Client: The target is a STAS/SEC14 domain-containing protein from Arthrobacter, possibly just one domain of it. Its sequence: MDGQPQVTDVEAFTAGMRGSILWVKWSSSATVSEDMAVALIERADQICPNLCPPMLVELNGMVSLARGALHYFATGLNIAALALVGPSAVDRTLSQYFRQVHEPPFPTRHFEDHDEARAWLTNHPHSA

The starting antibody Fv: VH: EVQLVESGAEVKKPGASVKVSCKASGYTFTDYNMHWVRQAPGQRLEWMGWIQPDEGGTKYSQKFQDRVTITRDTSASTAYMELSSLRSEDTAIYYCARYPYSALLPQPRRGTYALAYWGQGTLVTVSS VL: QSALTQPASVSGSPGQSITISCTGTSSDIGRYIFVSWFQQHPGKAPKLMLYDVSKRPSGVSSRFSGSKSGNTASLTISGLQAEDEADYYCSSYAINTPFVFGGGTKLTVL

Predicted starting complex, target first:
């Protein structure tokens, strides 16, 4: 039993498989540092050690994102595609900045709607 | 199978423009940036720029940014590279290319920034 | 801005091993693993032989191997064969920079 998580006050993200999709949700107050990026990448590798799953991330209005964190996501995530879900103009701008500046090697799209994101990830040839 | 098929060879006079097409098949065209690389006779490969086919965003090499325009037609799964104000030193083979390499087994792994898929090349000859 | 440095030519006899070097900087090859090697026969498009320094795409012979030390990447071809005669290019990708290619190395087999 004992693998108590070191969730001190609030866990910054949750991650788990929902069907074939690696589903990640950031805390609404999260500051995404380089350390948090490494933690998510390691968690993804633990969940899917021999897979390259499509990934859905709920941005959930997170407040800040270190420039180095995006670098780690682009170079370290072993995923087939990335759907970023968030309702705001800031979320859309973050998505475009990520694609333009960090050029992740996997398809990346922004969605406002979870169902649209899920459909894109599951119906898309790149996720096979 | 991923295929990139380019338009045929062109002969141009100095000062003219050329537009090379690259038709993609075997994958979802809007998922991956399309890159353009040229090779003058006996010279190294030289990166010119890329386009994000879904939104039309581009990035150009400093060397070419004043003369190159990269566009696409998503309904035709085709990218285009237009080079204006041609000079004799623009005589080269022009390639479209795409990363990443997608390994299929054990699961699709994120290929990294390797230009794995190339068009057959378009010879553009600029002569007086 | 800068190009990767390769020897202009190398040669070897059938059955031998040869190594082609590719030297960059601490900002590209020294920092990232995104080094690729391409084989190009006359009149053909480049063919990816190695990616991420040492990984082989499906269908590429295990005679092709790669390594990196500091700012220099290396391609080694063992058991040299006549069809290996070609030009070989390295490339490097650093995040938020354009692809940079080496000047190419002509491999002559006896």
């Amino acid at each position: 039993m004992d693998g108590q998580p070191q969730v001190t006050d609030v866990e910054a993200f949750t991650a788990g498989m929902r069907g074939s999709i690696l589903w990640v949700k950031w805390s609404s107050s999260a500051t995404v540092s380089e350390d948090m990026a490494v933690a998510l990448i390691e968690r993804a590798d633990q969940i899917c050690p021999n897979l390259c799953p499509p990934m859905l991330v709920e941005l959930n209005g997170m407040v800040s994102l270190a420039r180095g964190a995006l670098h780690y996501f682009a170079t370290g995530l072993n995923i087939a595609a990335l759907a970023l879900v968030g309702p705001s103009a800031v979320d859309r701008t973050l998505s475009q900045y990520f694609r333009q500046v960090h050029e992740p090697p996997f398809p990346t799209r922004h969605f406002e709607d979870h169902d649209e994101a899920r459909a894109w990830l599951t119906n898309h040839p790149h996720s096979a | 199978e991923v295929q990139l098929v380019e338009s045929g060879a062109e002969v141009k006079k100095p000062g003219a423009s050329v537009k090379v097409s690259c038709k993609a098949s075997g994958y979802t065209f809007t998922d991956y940036n399309m890159h353009w690389v040229r090779q003058a006779p006996g010279q190294r490969l030289e990166w010119m720029g890329w386009i994000q086919p879904d939104e039309g965003g581009t990035k150009y090499s400093q060397k070419f940014q004043d003369r190159v325009t990269i566009t696409r037609d998503t309904s035709a799964s085709t990218a285009y590279m237009e080079l204006s104000s041609l000079r004799s030193e623009d005589t080269a083979i022009y390639y479209c290319a795409r990363y990443p390499y997608s390994a299929l087994l054990p699961q699709p792994r994120r290929g990294t920034y390797a230009l794995a898929y190339w068009g057959q090349g378009t010879l553009v000859t600029v002569s007086s | 801005q800068s190009a990767l440095t390769q020897p202009a030519s190398v040669s070897g006899s059938p059955g031998q091993s040869i190594t082609i070097s590719c030297t960059g900087t601490s900002s590209d090859i020294g920092r990232y693993i995104f080094v690729s090697w391409f084989q190009q026969h006359p009149g053909k498009a480049p063919k990816l032989m190695l990616y991420d320094v040492s990984k082989r795409p499906s269908g590429v012979s295990s005679r092709f191997s790669g390594s990196k030390s500091g700012n220099t990447a290396s391609l080694t071809i063992s058991g040299l064969q006549a069809e290996d005669e070609a030009d070989y290019y390295c490339s490097s990708y650093a995040i938020n920079t354009p692809f940079v290619f080496g000047g190419g190395t002509k491999l002559t087999v006896l």

Where does it sit?

Consultant: Against the target's helical H71, T75, R99, Q100 and H102, the loop from E103 to P107, and nearby R109 and H124. Numbering is sequential along each chain, not an antibody scheme. All structures and binding outcomes here are computational estimates, and none has been measured.

Client: The first mutant changes heavy-chain T to D at position 30 and G to P at position 111. T30, in CDR-H1, hydrogen-bonds to target R109; G111, in CDR-H3, grazes target P105. Does this improve complementarity?

Consultant: Yes, predicted binding improves greatly, and this becomes the incumbent. D30 only brushes target R109, while P111 rests against target P105 and F106. Proline plausibly adds nonpolar surface and stiffens the loop, though neither change is tested alone.

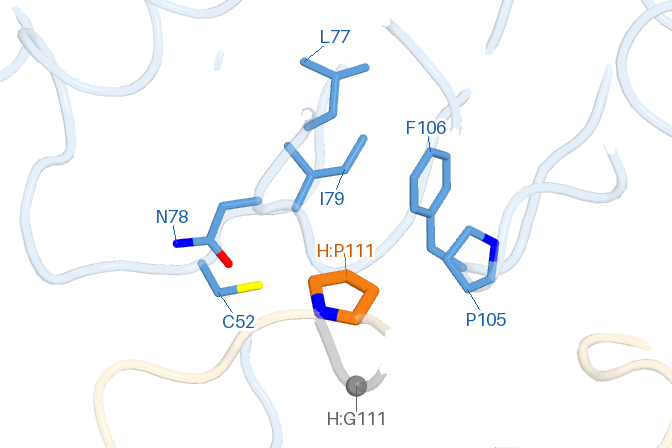
Heavy-chain G to P at position 111 near target P105 and F106, with the old side chain gray, the new orange and target residues blue. These views use one predicted model apiece and draw its polar contacts as dashes; the text follows the consensus of the predictions, so the two can differ.

Client: Take heavy-chain H to Y at position 35 and R to K at position 109. H35 hydrogen-bonds to target E103; heavy-chain R109 skims target C52 and N78. Is that deleterious?

Consultant: Yes, severely so in the prediction, which yields no reliable pose. The larger tyrosine may crowd target E103, but the lysine could contribute too.

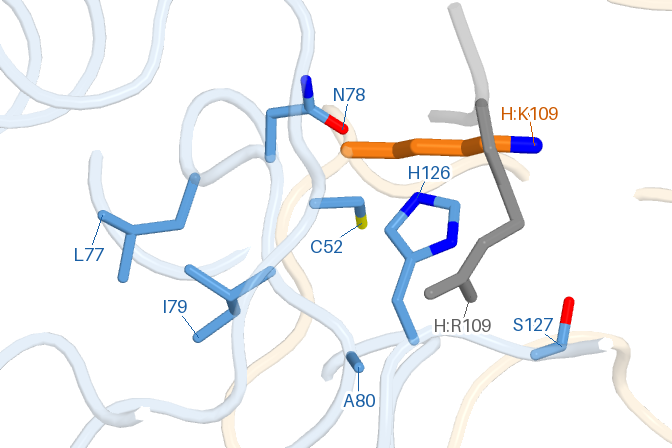
Heavy-chain R to K at position 109, overlaid on the incumbent's pose near target C52, N78 and S127.

Client: Which way does affinity shift with heavy-chain E to Y at position 55 and light-chain I to F at position 95? E55 forms a salt bridge with target R99; I95 lies against target T75 and H102.

Consultant: Sharply downward in the model, with no dependable placement. Tyrosine gives up the negative charge, and phenylalanine may fit poorly where isoleucine sits.

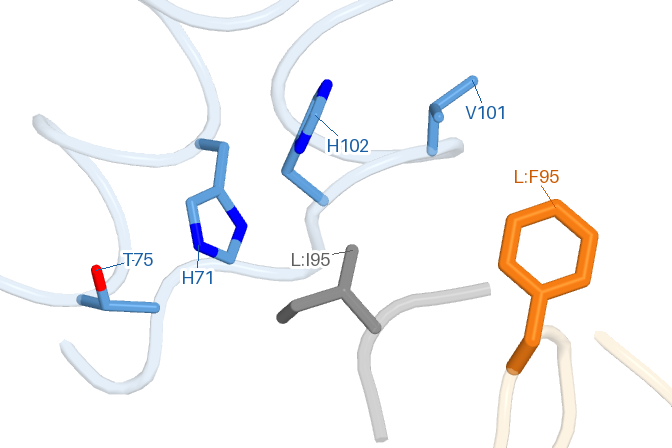
Light-chain I to F at position 95, overlaid on the incumbent's pose near target T75 and H102.

Client: Do light-chain Y to K at position 32 and I to T at position 95 improve the fit? Y32 just reaches target H71, and I95 meets target T75 and H102.

Consultant: No, predicted binding worsens. Neither new residue keeps a consistent contact, probably because both offer less nonpolar surface.

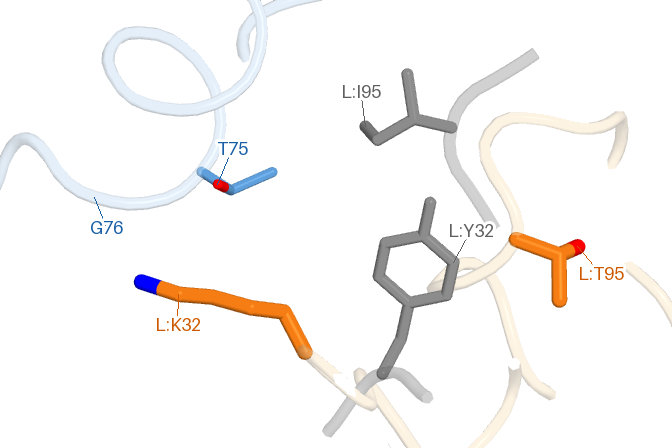
Light-chain I to T at position 95 and Y to K at position 32, with the old binder overlaid on the new pose, near target T75 and G76.

Client: Are heavy-chain D to N at position 54 and P to V at position 108 harmful? D54, in CDR-H2, forms salt bridges with target R99 and R109; P108 has no lasting contact.

Consultant: No, they are predicted to be about neutral, and the incumbent stays. N54 merely grazes target R109, and V108 remains uninvolved. The lost bridges appear dispensable, perhaps because heavy-chain E55 and D31 can serve the same arginines.

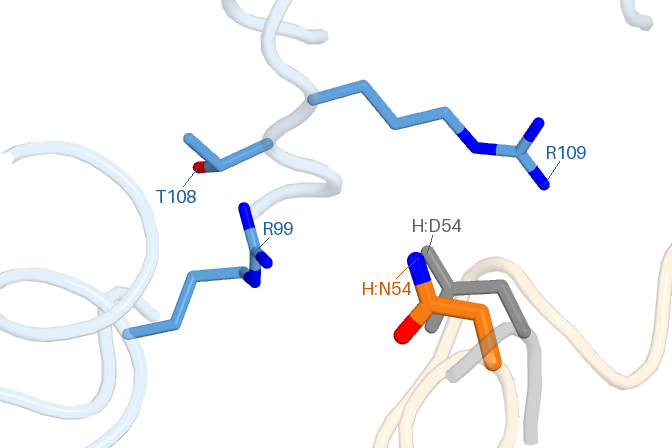
Heavy-chain D to N at position 54 near target R99 and R109.

Client: Predict the direction for heavy-chain D to T at position 30 and Y to F at position 99. D30 brushes target R109; Y99, in CDR-H3, hydrogen-bonds to target E103 and presses against it and P105.

Consultant: Affinity likely drops steeply, and no convincing pose emerges. The starting design docks with T30, so suspicion falls on phenylalanine, which keeps the ring but lacks the hydrogen-bonding hydroxyl.

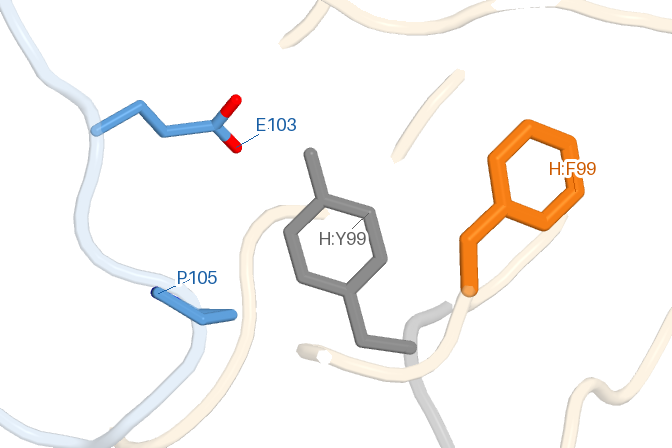
Heavy-chain Y to F at position 99, overlaid on the incumbent's pose near target E103 and P105.

Client: Does the interface improve with heavy-chain Y to N at position 99 and light-chain R to G at position 31? Y99 engages target E103 and P105; R31 makes no regular contact.

Consultant: No, computed binding is far worse, and the pose is uncertain. Asparagine can donate hydrogen bonds but is probably too short to replace tyrosine. The glycine might also loosen its loop.

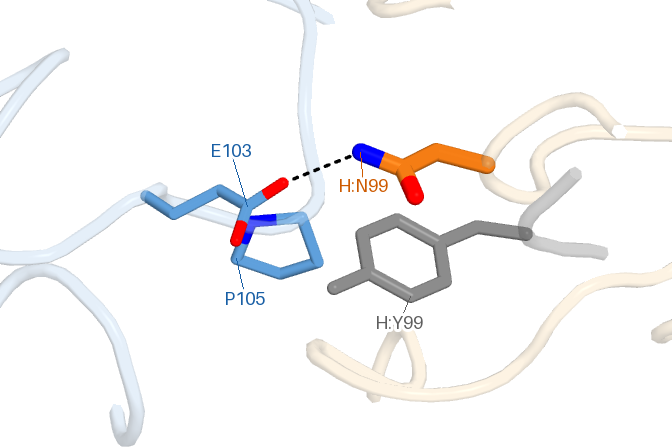
Heavy-chain Y to N at position 99 near target E103 and P105.

Client: Consider heavy-chain S to Q at position 102 and Y to I at position 113. S102 skims target A128; Y113 hydrogen-bonds to the target backbone at H102 and E103 and leans on E103 and P105. Deleterious?

Consultant: Yes, strongly, by prediction; no trustworthy complex forms. Isoleucine has neither ring nor hydroxyl, a likely cause, although the glutamine's effect is not isolated.

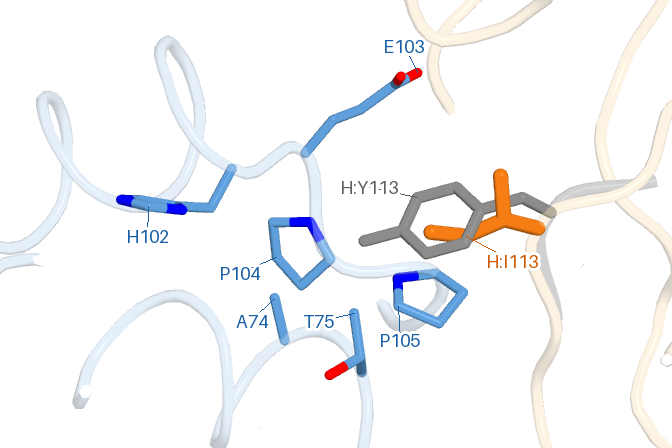
Heavy-chain Y to I at position 113 near target H102, E103 and P105.

Client: Where does affinity go with heavy-chain H to Y at position 35 and Y to A at position 99? Both old residues hydrogen-bond to target E103, and Y99 also covers target P105.

Consultant: It is expected to fall a long way, with no credible pose. A tyrosine at position 35 apparently cannot stand in for the one removed at 99.

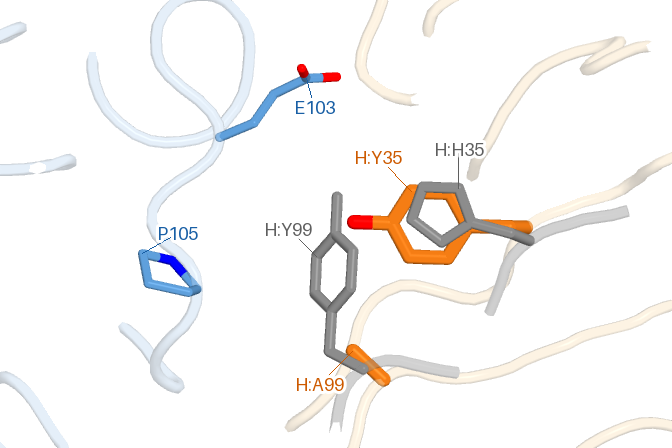
Heavy-chain Y to A at position 99 and H to Y at position 35 near target E103 and P105.

Client: Is complementarity better with heavy-chain T to G at position 112 and light-chain Y to R at position 93? T112 grazes target P105; Y93, in CDR-L3, hydrogen-bonds to target E103.

Consultant: No, modelled binding is much worse. G112 still grazes target P105, and R93 forms a salt bridge with target E103. However, the pose shifts, and heavy-chain Y99 and Y113 lose their hydrogen bonds to that glutamate. The bridge seemingly cannot repay the disruption.

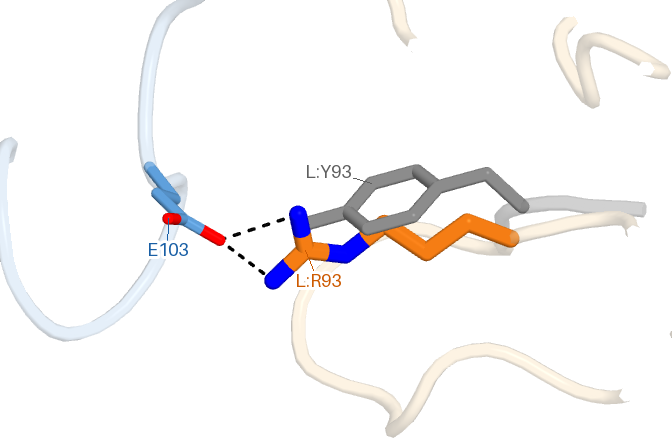
Light-chain Y to R at position 93 near target E103.

Client: Are heavy-chain Y to I at position 101 and L to T at position 104 deleterious? Both old residues lie in CDR-H3 without persistent target contact.

Consultant: No, they are predicted to be advantageous, and this mutant becomes the incumbent, retaining D30 and P111. Neither new residue engages the target, though heavy-chain R109 now rests on target S127. The loop may settle differently, but direct contacts don't explain the gain.

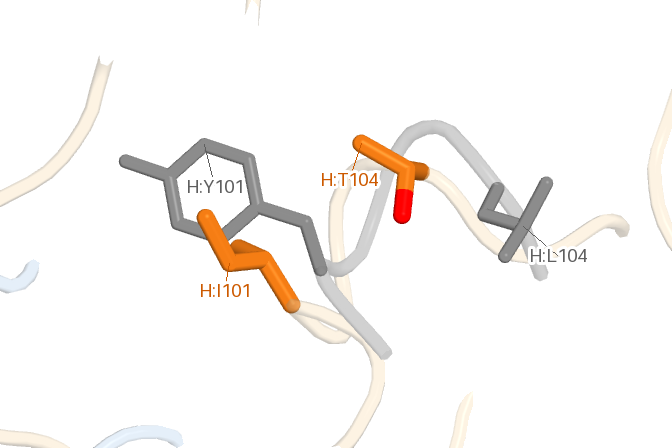
Heavy-chain Y to I at position 101 and L to T at position 104, with no target residue close enough to draw.

Client: Which direction for heavy-chain Y to F at position 32 and Y to P at position 113? Y32 lies against target P107; Y113 bonds to the target backbone at H102 and E103 and contacts P105.

Consultant: Far downward for predicted affinity. F32 keeps target P107 and P113 keeps target P105, but position 113's hydrogen bonds vanish and the pose moves. Light-chain Y93 releases target E103, and heavy-chain Y99 switches to its backbone. New contacts, including heavy-chain R110 with target N78, don't compensate. Proline is the likelier cause.

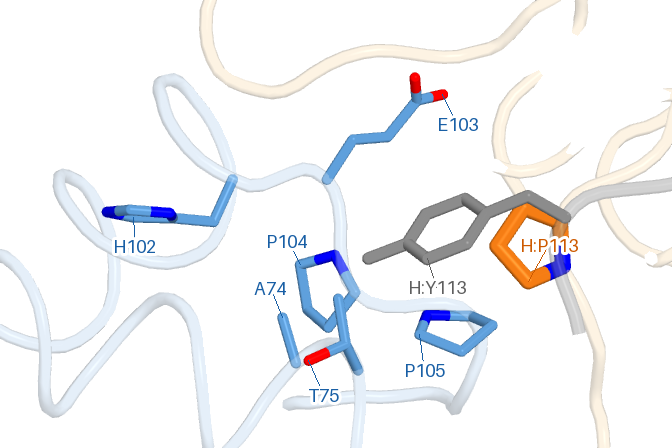
Heavy-chain Y to P at position 113 near target H102, E103 and P105.

Client: Do heavy-chain R to L at position 109 and light-chain Y to K at position 93 improve the fit? That arginine touches target S127 and hydrogen-bonds to the backbone of target A128; Y93 bonds to target E103.

Consultant: No, predicted binding worsens greatly, leaving no settled pose. Leucine's side chain cannot hydrogen-bond, and lysine may disturb the arrangement around target E103.

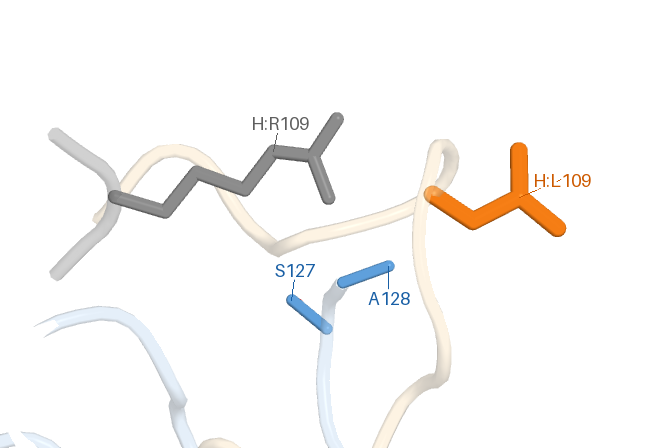
Heavy-chain R to L at position 109, overlaid on the incumbent's pose near target S127 and A128.

Client: Is it harmful to pair heavy-chain Y to P at position 113 with light-chain Y to K at position 93? Y113 holds the target backbone at H102 and E103; Y93 also bonds to target E103.

Consultant: Yes, the predicted harm is large. P113 retains only target P105. K93 forms a salt bridge with target E103, but heavy-chain Y99 loses its bond there and heavy-chain R109 leaves target S127. Again, charge seems a poor substitute for well-placed tyrosines.

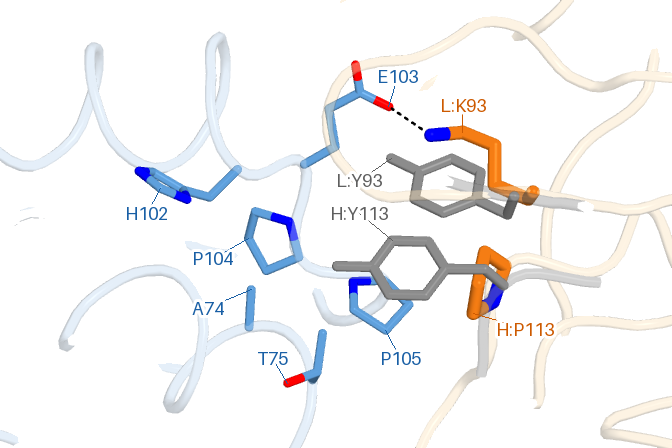
Heavy-chain Y to P at position 113 and light-chain Y to K at position 93 near target H102, E103 and P105.

Client: How does affinity move with heavy-chain D to I at position 31 and W to Y at position 50? D31 forms a salt bridge with target R109, hydrogen-bonds to target W120 and H124, and touches target P107. W50 lies against target Q100 and E103.

Consultant: It likely drops heavily. I31 makes only packing contacts, with target P107, H124 and P125. Y50 touches target E103 and bonds to the backbone of target Q100. The pose shifts, gaining some contacts but breaking the bonds from light-chain Y93 to target E103 and heavy-chain Y113 to target H102. Losing aspartate's polar contacts or tryptophan's breadth could be responsible.

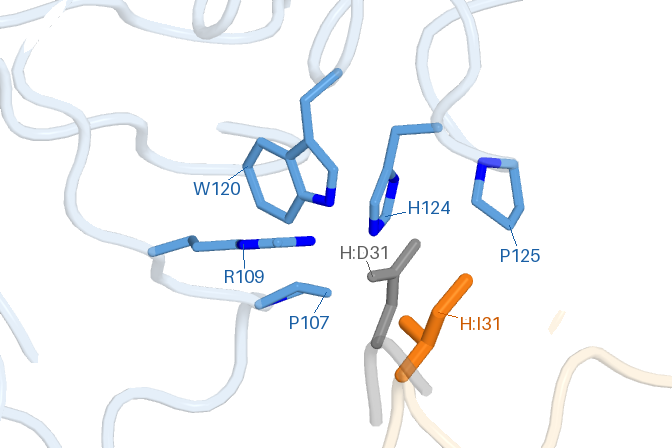
Heavy-chain D to I at position 31 near target P107, R109, W120 and H124.

Client: Does binding improve with heavy-chain D to N at position 31 and light-chain Y to K at position 93? D31 engages target P107, R109, W120 and H124; Y93 bonds to target E103.

Consultant: No, it is predicted to worsen. N31 hydrogen-bonds to target R109 and H124 but loses the salt bridge and target W120. K93 pairs with target E103, while heavy-chain N33 lets go of it. Asparagine may preserve part of aspartate's role, but the two changes cannot be separated.

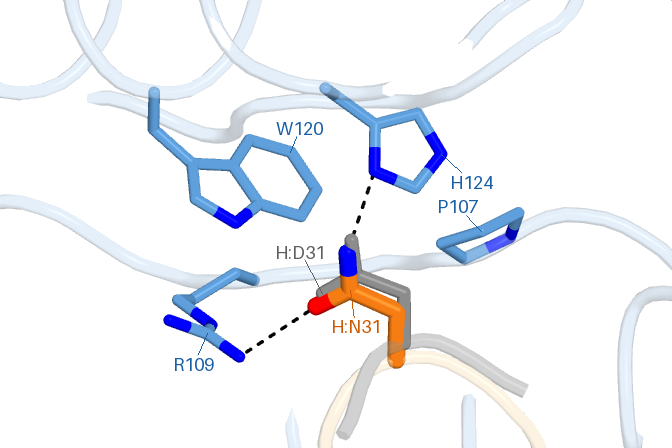
Heavy-chain D to N at position 31 near target R109, W120 and H124.

Client: Are heavy-chain N to D at position 33 and Y to Q at position 99 deleterious? Both old residues hydrogen-bond to target E103, and Y99 also meets target P105.

Consultant: Yes, drastically in the prediction, with no reliable docking. Aspartate probably repels the glutamate, and glutamine lacks tyrosine's ring.

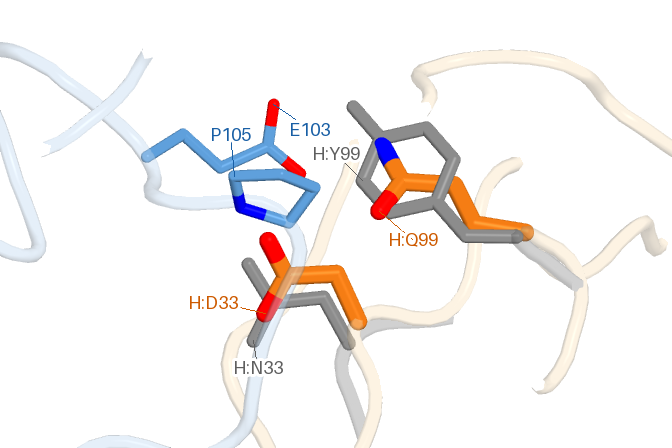
Heavy-chain Y to Q at position 99 and N to D at position 33, overlaid on the incumbent's pose near target E103 and P105.

Client: Which design is best overall?

Consultant: The incumbent carrying heavy-chain D30, I101, T104 and P111. Its modelled interface is confident, and its predicted binding is far better than at the start. Its sequence: VH: EVQLVESGAEVKKPGASVKVSCKASGYTFDDYNMHWVRQAPGQRLEWMGWIQPDEGGTKYSQKFQDRVTITRDTSASTAYMELSSLRSEDTAIYYCARYPISATLPQPRRPTYALAYWGQGTLVTVSS VL: QSALTQPASVSGSPGQSITISCTGTSSDIGRYIFVSWFQQHPGKAPKLMLYDVSKRPSGVSSRFSGSKSGNTASLTISGLQAEDEADYYCSSYAINTPFVFGGGTKLTVL

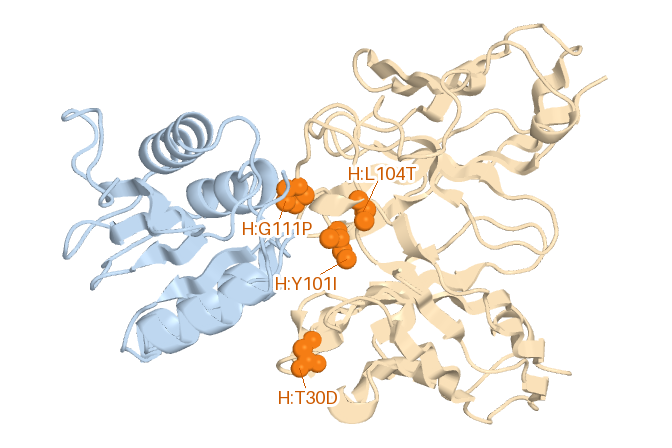
The final complex, with the target pale blue, the binder pale orange and side chains differing from the start as orange spheres.

Client: What does this target want from a binder?

Consultant: Chiefly, the predictions favor neutral hydrogen-bond donors around target E103: heavy-chain N33, H35, Y99 and Y113, plus light-chain Y93. Heavy-chain Y99 and Y113 also lay rings against target P105, where heavy-chain P111 adds packing that extends to target F106.

Around that core, they favor acidic heavy-chain D31 and E55 facing the target's arginines, though heavy-chain D54's charge looks optional. They also favor heavy-chain W50 against target Q100, heavy-chain R109 by the target's tail, and a medium-sized nonpolar residue at light-chain position 95 beside target H102.

Because every change comes paired, individual roles remain inferences. Still, the predictions argue against replacing the tyrosines around target E103, even with a positive residue offering a salt bridge, and against crowding that glutamate or placing an acid beside it.